The target was a calcium-binding protein from a bacterium of the genus Pseudovibrio. The site lay across a face of β-strands, where threonines and other small polar residues were mixed with hydrophobic and acidic side chains.

Target sequence: MPSRNPGRDPGHDSDSYGRVTDYTNANSGKSYNGGNSDDLILGSQYNDTFSGGKGADRIEGGAGNDVLDGNRGSDTVKGGAGNDTITGGKGNDTLTGGTGSDTFIFERDDDKDVITDFDPGNDTILFEGFGNNRDSFNEIMNNASNQNGNVVINMGSGDELTLEGLSKSDLSSDDFSFG

Starting design, a helical minibinder of 71 residues: ELSAAEQIREVKEVFPDMSSRIAAIALAAVGGSARELVEILRERGISSEDLESMTPVEIVELLEEARRERQ

This is the structural model for those sequences.
């Protein structure tokens, strides 16, 4: 029997994007805001600034020092090469810094995010909005656990950050900044 | 050269109500200089609340224009 495509609800088939914006051949840095659709945003070789908007977006910065924000929705954000600044935003996001010294901004109400390639000693996580003097390296480590070859950091109120492929012993105070 | 996190902190020392997300966008628009960003915002009377109400593209366009006019 041929397999049946469950395409009766094309609004829920996330294999296609509502908008594709492709800057891979651009001659300068670009800024772009997605909309409420699921967007694919492909960056230039230069310093780009992208926001996905609402929807389950995929953002790739490319080369250059990019500023990338998934905003709302379950987003996939890839910095690429260069020193990128990445915010997943609200929703369960998958974040990849790539090469270079990357900064990940994680805020209260960002839900459950995953960083796939955090590089201790090179990358930085900036925590913002988690209390006036309660967030510190010791507080992060006290709320972190090793789970199945990953570090899972519980930030309270349903906020959680997973660092894939690391253990707590790989981390030091230099890996974190607090806003 | 200061890291992105360090430059964000410097901006927020002057504009404590500006989110780190917006500070990162604004810093990118002025080439990553916290000092220059603060100078532009003060010269133009632009508050952190003004930037928080804008889209990333609007912020980049505003601040890149302001930077060019100072040169």
């Amino acid at each position: 029997m041929p397999s049946r495509n469950p395409g009766r609800d094309p609004g829920h088939d996330s294999d296609s994007y509502g908008r594709v914006t492709d800057y891979t051949n651009a001659n300068s840095g670009k800024s772009y805001n997605g909309g409420n659709s699921d967007d694919l945003i492909l960056g230039s070789q230069y310093n780009d600034t992208f926001s996905g908007g609402k929807g389950a977006d995929r953002i790739e910065g490319g080369a250059g020092n990019d500023v990338l924000d998934g905003n709302r929705g379950s987003d996939t954000v890839k910095g690429g090469a260069g020193n990128d600044t990445i915010t997943g935003g609200k929703g369960n996001d998958t974040l990849t810094g790539g090469t270079g010294s990357d900064t990940f901004i994680f805020e209260r109400d960002d839900d459950k995010d995953v960083i796939t390639d955090f590089d201790p000693g090179n990358d930085t996580i900036l925590f913002e909005g988690f209390g006036n003097n309660r967030d510190s390296f010791n507080e992060i480590m006290n709320n972190a656990s090793n789970q199945n070859g990953n570090v899972v950091i519980n930030m309270g109120s349903g906020d959680e950050l997973t660092l894939e492929g690391l253990s707590k012993s790989d981390l030091s105070s230099d890996d974190f900044s607090f806003g | 050269e200061l890291s992105a996190a360090e430059q964000i902190r410097e901006v927020k020392e002057v504009f404590p109500d500006m989110s780190s997300r917006i500070a990162a966008i604004a810093l990118a628009a002025v080439g990553g200089s916290a000092r220059e960003l603060v100078e532009i915002l003060r010269e133009r009377g632009i508050s952190s609340e003004d930037l928080e109400s804008m889209t990333p593209v609007e912020i980049v366009e505003l601040l890149e224009e302001a930077r060019r006019e100072r040169q």

All structures here were modelled, so every effect on binding is a prediction, not a measurement.

At the start, binder helix 1 placed I8 against target L126 and K12 in a salt bridge with target E128. From helix 2, S20 met target I105 and E128, R21 paired with target D69, and I25 rested on target T49. Binder T55, in a loop, and P56, V57 and V60, in helix 5, covered target S31, Y32, N33 and T49. Each variant was made from the best design so far, called the incumbent, and compared with it.

## Variant 1

Changing P to D at position 56 and V to S at position 60 was predicted to weaken binding greatly. In helix 5, the proline had rested on target N33, whereas the aspartate sat near the like charge of target D69. The serine traded valine's packing against target S31 and T49 for a hydrogen bond to S31, and binder T55 lost its hydrogen bond to target N33. Repulsion and lost packing may both have contributed. The starting design remained the incumbent.

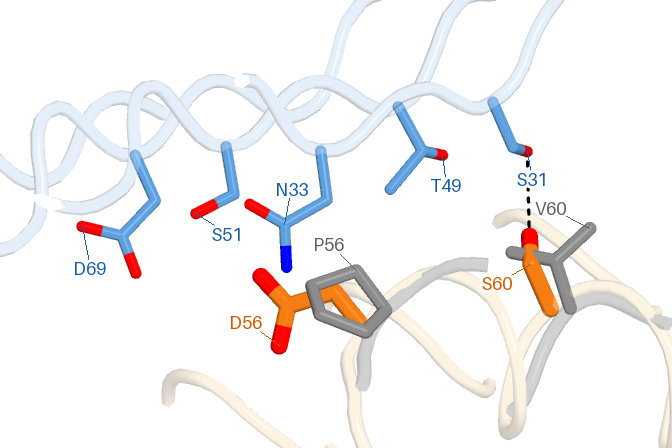
P to D at position 56 and V to S at position 60, with old side chains gray, new ones orange, and target residues including S31, N33, T49 and D69 blue. Here and below, any dashes link polar atoms that lie close in one sampled model; the text follows the consensus of the predictions, so the two can differ.

## Variant 2

With A to Y at position 4, S to Y at position 20 and I to L at position 25, computed binding went down sharply. Binder A4 had only grazed target T85 and T103, while S20 had hydrogen-bonded to target E128 and I25 had leaned on target T49. The variant could not be placed reliably, so its contacts were unknown. Tyrosine may have been too bulky for the serine's place, but no single change could be blamed, and none was kept.

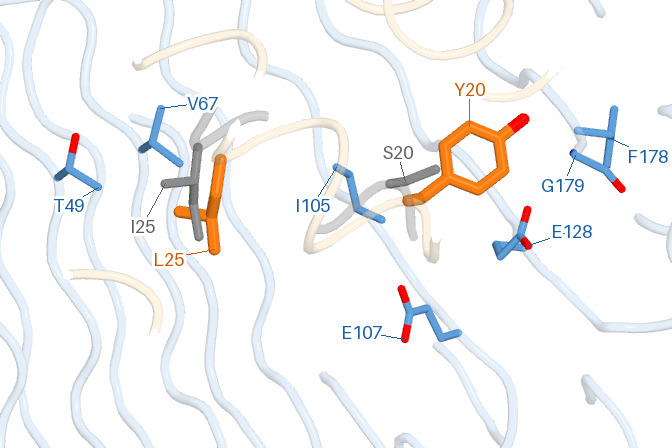
S to Y at position 20 and I to L at position 25, with target T49, V67, I105 and E128.

## Variant 3

S to H at position 20, R to E at position 21 and P to F at position 56 were together expected to reduce affinity greatly, and were discarded. The original residues had engaged target E128, D69 and N33, respectively. No dependable model of the new complex emerged, although an acid replacing the arginine beside target D69 could plausibly have turned attraction into repulsion.

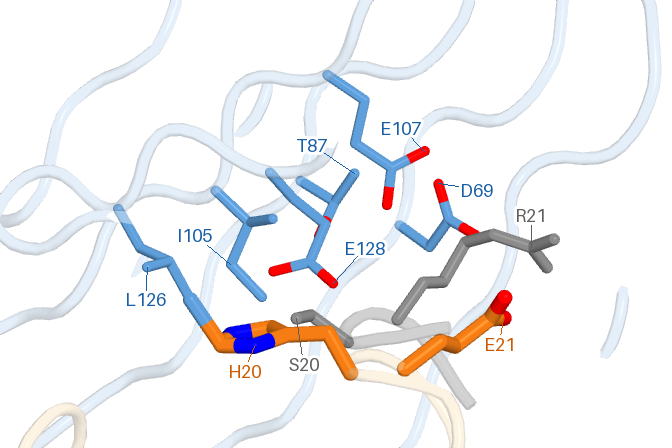
S to H at position 20 and R to E at position 21, with target D69, I105 and E128.

## Variant 4

I to L at position 8, P to L at position 56 and V to I at position 57 lowered computed binding by a wide margin. Binder L8 and I57 kept their predecessors' partners, but L56 lay against target T49 and V67 instead of N33, and the binder shifted. Its S20, I25 and T55 lost contacts with target I105, T49 and N33, respectively. Added bulk at the start of helix 5 may have unseated the wider interface. The incumbent stayed.

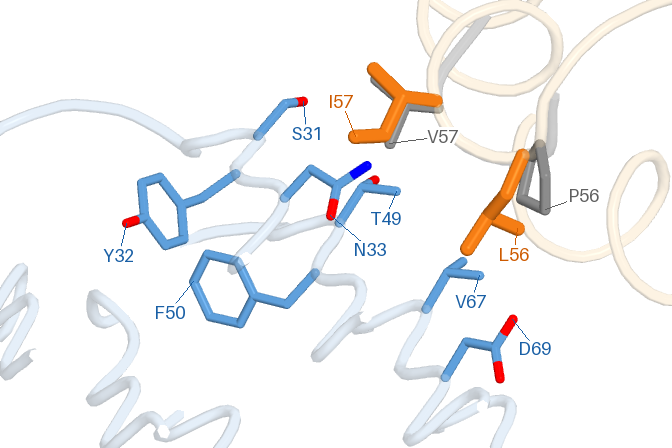
V to I at position 57 and P to L at position 56, with the old binder laid onto the new pose beside target S31, Y32, N33, T49 and V67.

## Variant 5

Changing A to M at position 4 and P to T at position 56 was predicted to strengthen binding. In helix 1, methionine packed against target T85, which alanine had scarcely reached. The threonine packed against target T49 and made a backbone hydrogen bond to target N33, where proline had offered only packing. Binder V57 also gained a backbone hydrogen bond to that asparagine, and binder A28 met target V67. Replacing proline frees a backbone NH, which may have helped, though the two changes were not tested apart. Both entered the new incumbent.

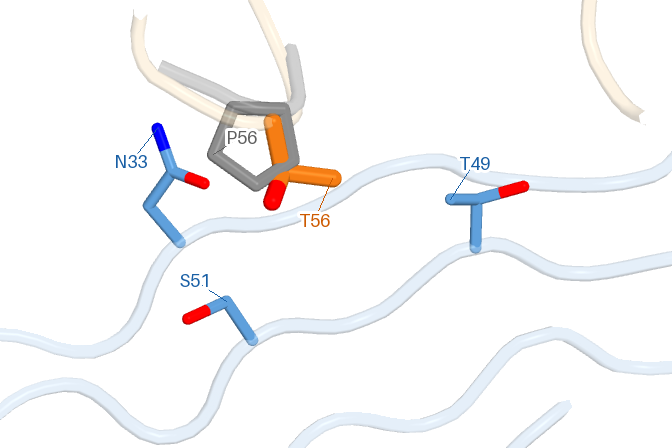
P to T at position 56, with target N33, T49 and S51.

## Variant 6

After A to F at position 5 and A to S at position 24, computed binding fell steeply. The phenylalanine in helix 1 pressed on target T124 and S177, which alanine had only brushed, while position 24 in helix 2 stayed in marginal contact with target V67, T85 and I105. Binder R21 gained packing against target T87, and binder S20 lost it against target L126. A hydroxyl without a partner may have been costly in those partly hydrophobic surroundings, or the ring too large. Neither change was kept.

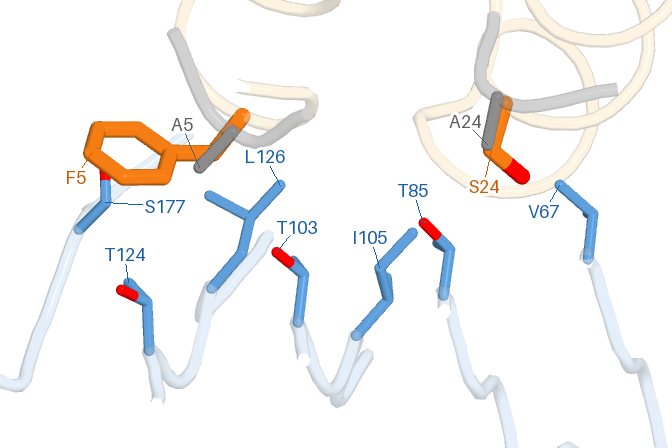
A to F at position 5 and A to S at position 24, with target V67, T85, I105, T124 and S177.

## Variant 7

A to V at position 5, S to P at position 19 and L to T at position 62 were expected to enhance affinity. Valine turned a glancing contact with target T124 into packing. Binder position 19, in the loop before helix 2, still only skimmed target E107 and E128, and position 62 had no steady contact. The valine may have filled a small gap, or the proline stiffened the loop. Binder R21 and S20 changed contacts just as in variant 6, so those shifts could not explain the gain by themselves. This variant became the incumbent.

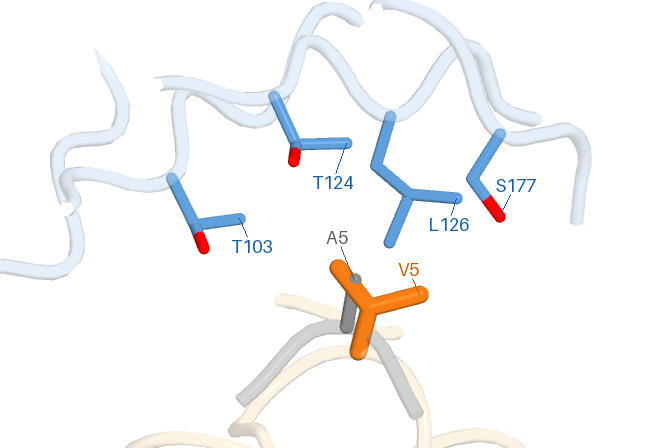
A to V at position 5, with target T103, T124, L126 and S177.

## Variant 8

R to K at position 9, E to A at position 36 and E to R at position 64 left computed binding about the same. None of the old residues had held the target steadily, and among the new ones only K9, in helix 1, did so, through a hydrogen bond to target S177. Such bonds often gain little because they replace bonds to water. The incumbent was retained.

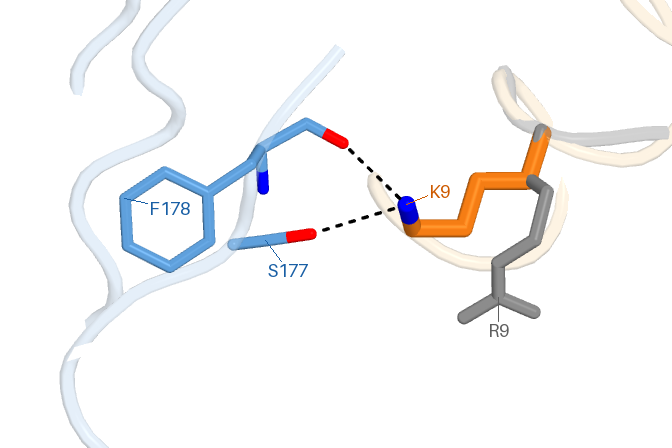
R to K at position 9, with target S177 and F178.

## Variant 9

The combination of P to A at position 19, S to D at position 20 and I to V at position 25 was predicted to weaken binding severely and was dropped. Binder A19 remained peripheral. D20 kept the backbone hydrogen bond to target E128, but put a negative charge where serine's hydroxyl had bonded to that acid, a likely penalty. Binder V25 touched target V67 instead of T49. Elsewhere, binder M4 and R21 lost packing against target T85 and D69, and binder T55 lost its bond to target N33.

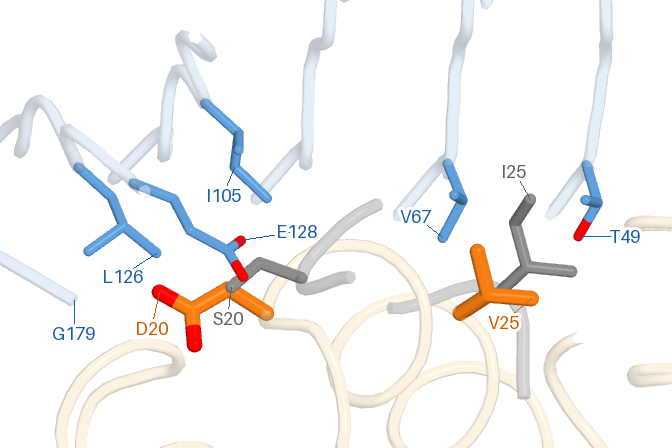
S to D at position 20 and I to V at position 25, with target T49, V67, L126 and E128.

## Variant 10

S to R at position 20 with V to Q at position 57 sent computed binding far down. The arginine formed a salt bridge with target E128 and a hydrogen bond to the backbone of target F178, and binder V5 reached target L126. However, the glutamine kept only its backbone bond to target N33, giving up valine's packing across target S31, Y32 and N33, and binder T55 lost its hydrogen bond. These losses may have outweighed the new contacts, or arginine may have carried its own cost. The incumbent stood.

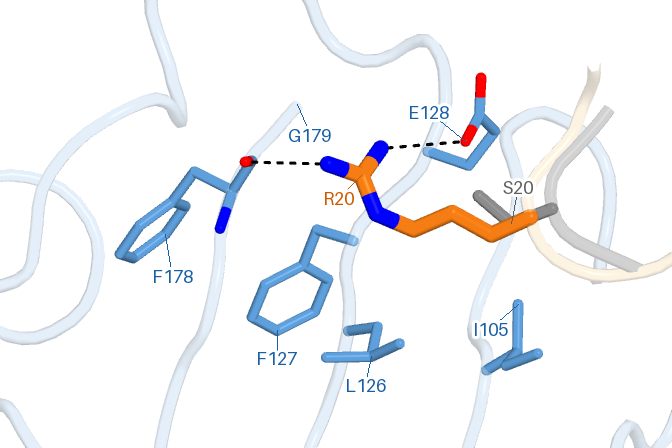
S to R at position 20, with target I105, L126, E128 and F178.

## Variant 11

Changing S to T at position 3, R to K at position 9 and E to D at position 43 made no appreciable difference to predicted affinity. Binder K9 again reached target S177, while positions 3 and 43 had no stable target contact before or after. These conservative changes were not carried forward.

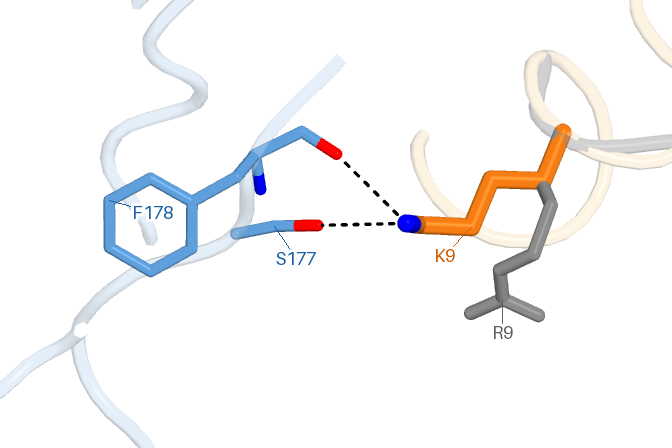
R to K at position 9, beside target S177 and F178.

## Variant 12

K to N at position 12, P to Y at position 19 and V to L at position 57 were expected to reduce affinity. The short, neutral asparagine lost lysine's salt bridge with target E128, and the tyrosine made no firmer contact than proline had. Leucine kept the backbone bond to target N33 but packed only against target S31. Binder T55 also lost its hydrogen bond, and T56 its contact with target T49. Either the missing charge or a poorer fit of helix 5 could have been responsible, and the variant was set aside.

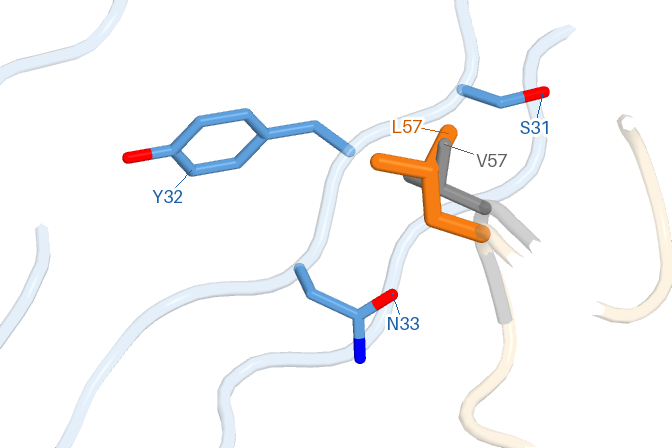
V to L at position 57, with target S31, Y32 and N33.

## Variant 13

With S to T at position 3 and E to D at position 61, computed binding was essentially unchanged, and the incumbent stayed. Neither the loop residue nor the helix 5 residue engaged the target steadily in either form. Binder R21 nevertheless lost its packing and salt bridge with target D69, suggesting that this pairing was not indispensable.

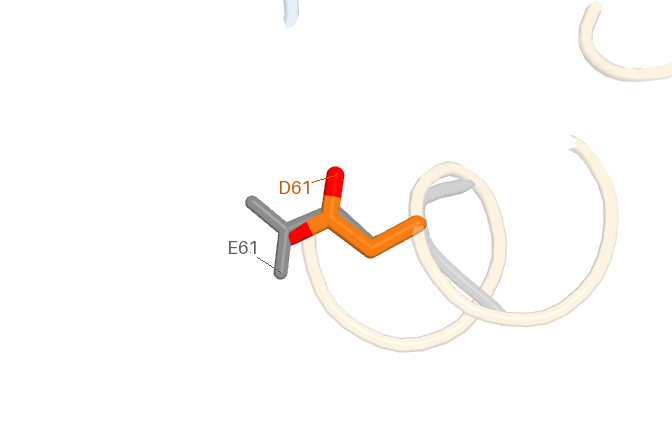
E to D at position 61, with no target residue near enough to be drawn.

## Variant 14

M to Q at position 4, I to Y at position 8 and V to L at position 57 were predicted to weaken binding. Glutamine exchanged methionine's packing for hydrogen bonds to target T85, T103 and the backbone of N83. Tyrosine bonded to target T85 and lay against target L126, which the incumbent's I8 only grazed. Leucine lost contact with target Y32, while binder S20 and T55 lost theirs with target I105 and N33. The added polar bonds apparently did not repay these losses, and the changes were dropped.

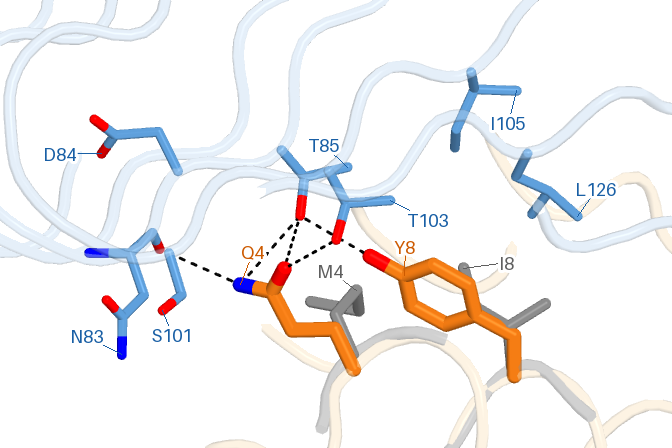
M to Q at position 4 and I to Y at position 8, with target N83, T85, T103 and L126.

## Variant 15

After A to G at position 29, S to A at position 48 and E to R at position 64, expected affinity held roughly level. These binder positions, in helices 2, 4 and 5, had no lasting target contact with either side chain, which was consistent with the outcome. None of the changes was adopted.

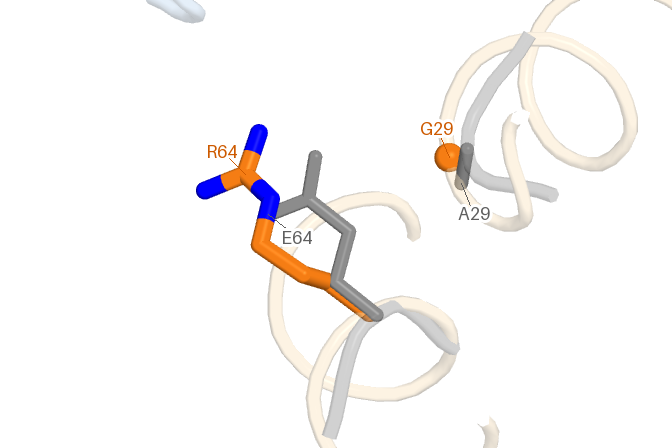
A to G at position 29 and E to R at position 64, with no target residue close enough to show.

## Variant 16

R to K at position 9, M to L at position 18 and R to Q at position 42 left predicted binding much as it was. The lysine's bond to target S177 reappeared, again without evident benefit. Binder loop position 18 gave up a faint contact with target E128, and position 42 in helix 3 remained uninvolved. The incumbent was kept.

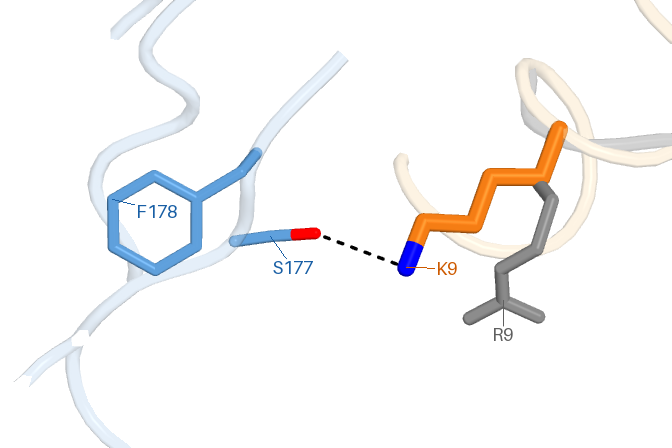
R to K at position 9, shown with target S177 and F178.

## Variant 17

Changing K to E at position 12 and S to N at position 20 was expected to reduce affinity greatly. The charge reversal removed the salt bridge with target E128. Asparagine preserved serine's contacts and added packing against target L126 and E128, though binder R21 slipped off target T87. Reversing a charge near an acidic patch seemed the likelier cause, but a cost from the larger residue at position 20 could not be excluded. Both changes were discarded.

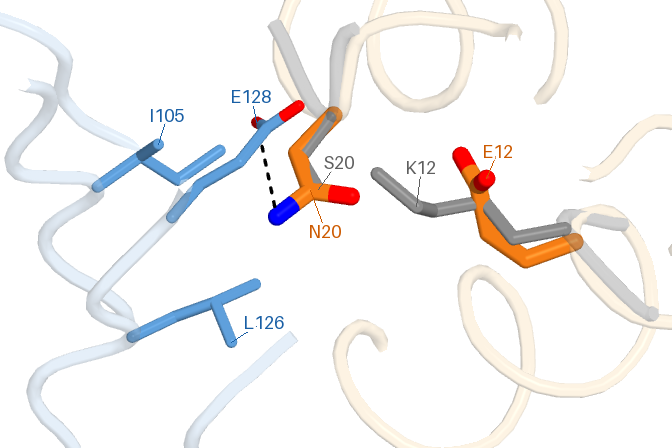
S to N at position 20 and K to E at position 12, with target I105, L126 and E128.

## Variant 18

With R to D at position 21 and T to S at position 55, computed binding went down. Serine preserved the loop's hydrogen bond to target N33. Aspartate still touched target T87, but lost arginine's salt bridge and sat near the negative charges of target D69 and E107. Since variant 13 had shed that bridge without clear cost, repulsion was the more plausible explanation. The incumbent remained.

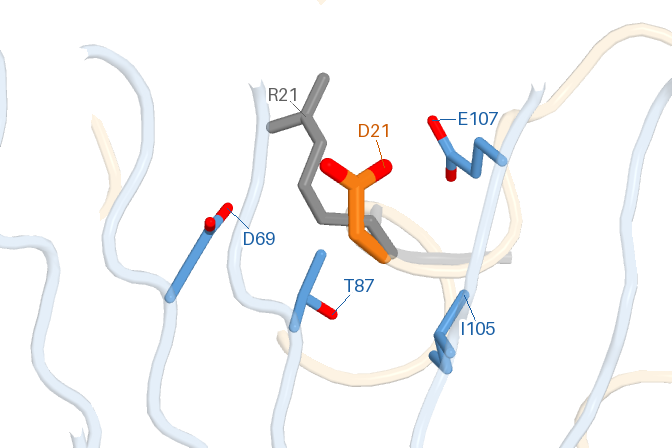
R to D at position 21, with target D69, T87, I105 and E107.

## What this target wants from a binder

The best design overall was variant 7, which was predicted to bind far more strongly than the start. It carried A to M at position 4, A to V at position 5, S to P at position 19, P to T at position 56 and L to T at position 62.

Final sequence: ELSMVEQIREVKEVFPDMPSRIAAIALAAVGGSARELVEILRERGISSEDLESMTTVEIVETLEEARRERQ

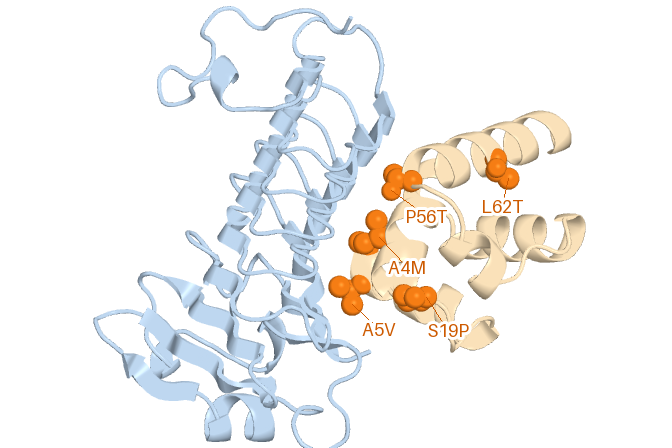
The whole final complex, with the target pale blue, the binder pale orange, and side chains that differ from the start as orange spheres.

The predictions favored compact, β-branched residues against target S31, Y32, N33 and T49: binder I25, T56, V57 and V60, with backbone hydrogen bonds from positions 56 and 57 to target N33. Binder T55 bonded to the same asparagine, and every variant seen to lose that bond had weaker computed binding. In helix 1, the predictions favored moderate hydrophobic side chains, M4 against target T85 and V5 against target T124.

Toward the target's acids, the favored arrangement was positive charge at binder positions 12 and 21 and a small hydrogen-bond donor, serine, at position 20. The predictions argued against acids at binder positions 12, 20, 21 and 56, and against larger side chains at positions 20 and 57. Extra hydrogen bonds did not reliably help. Because every variant combined changes, these preferences remained inferences about individual positions.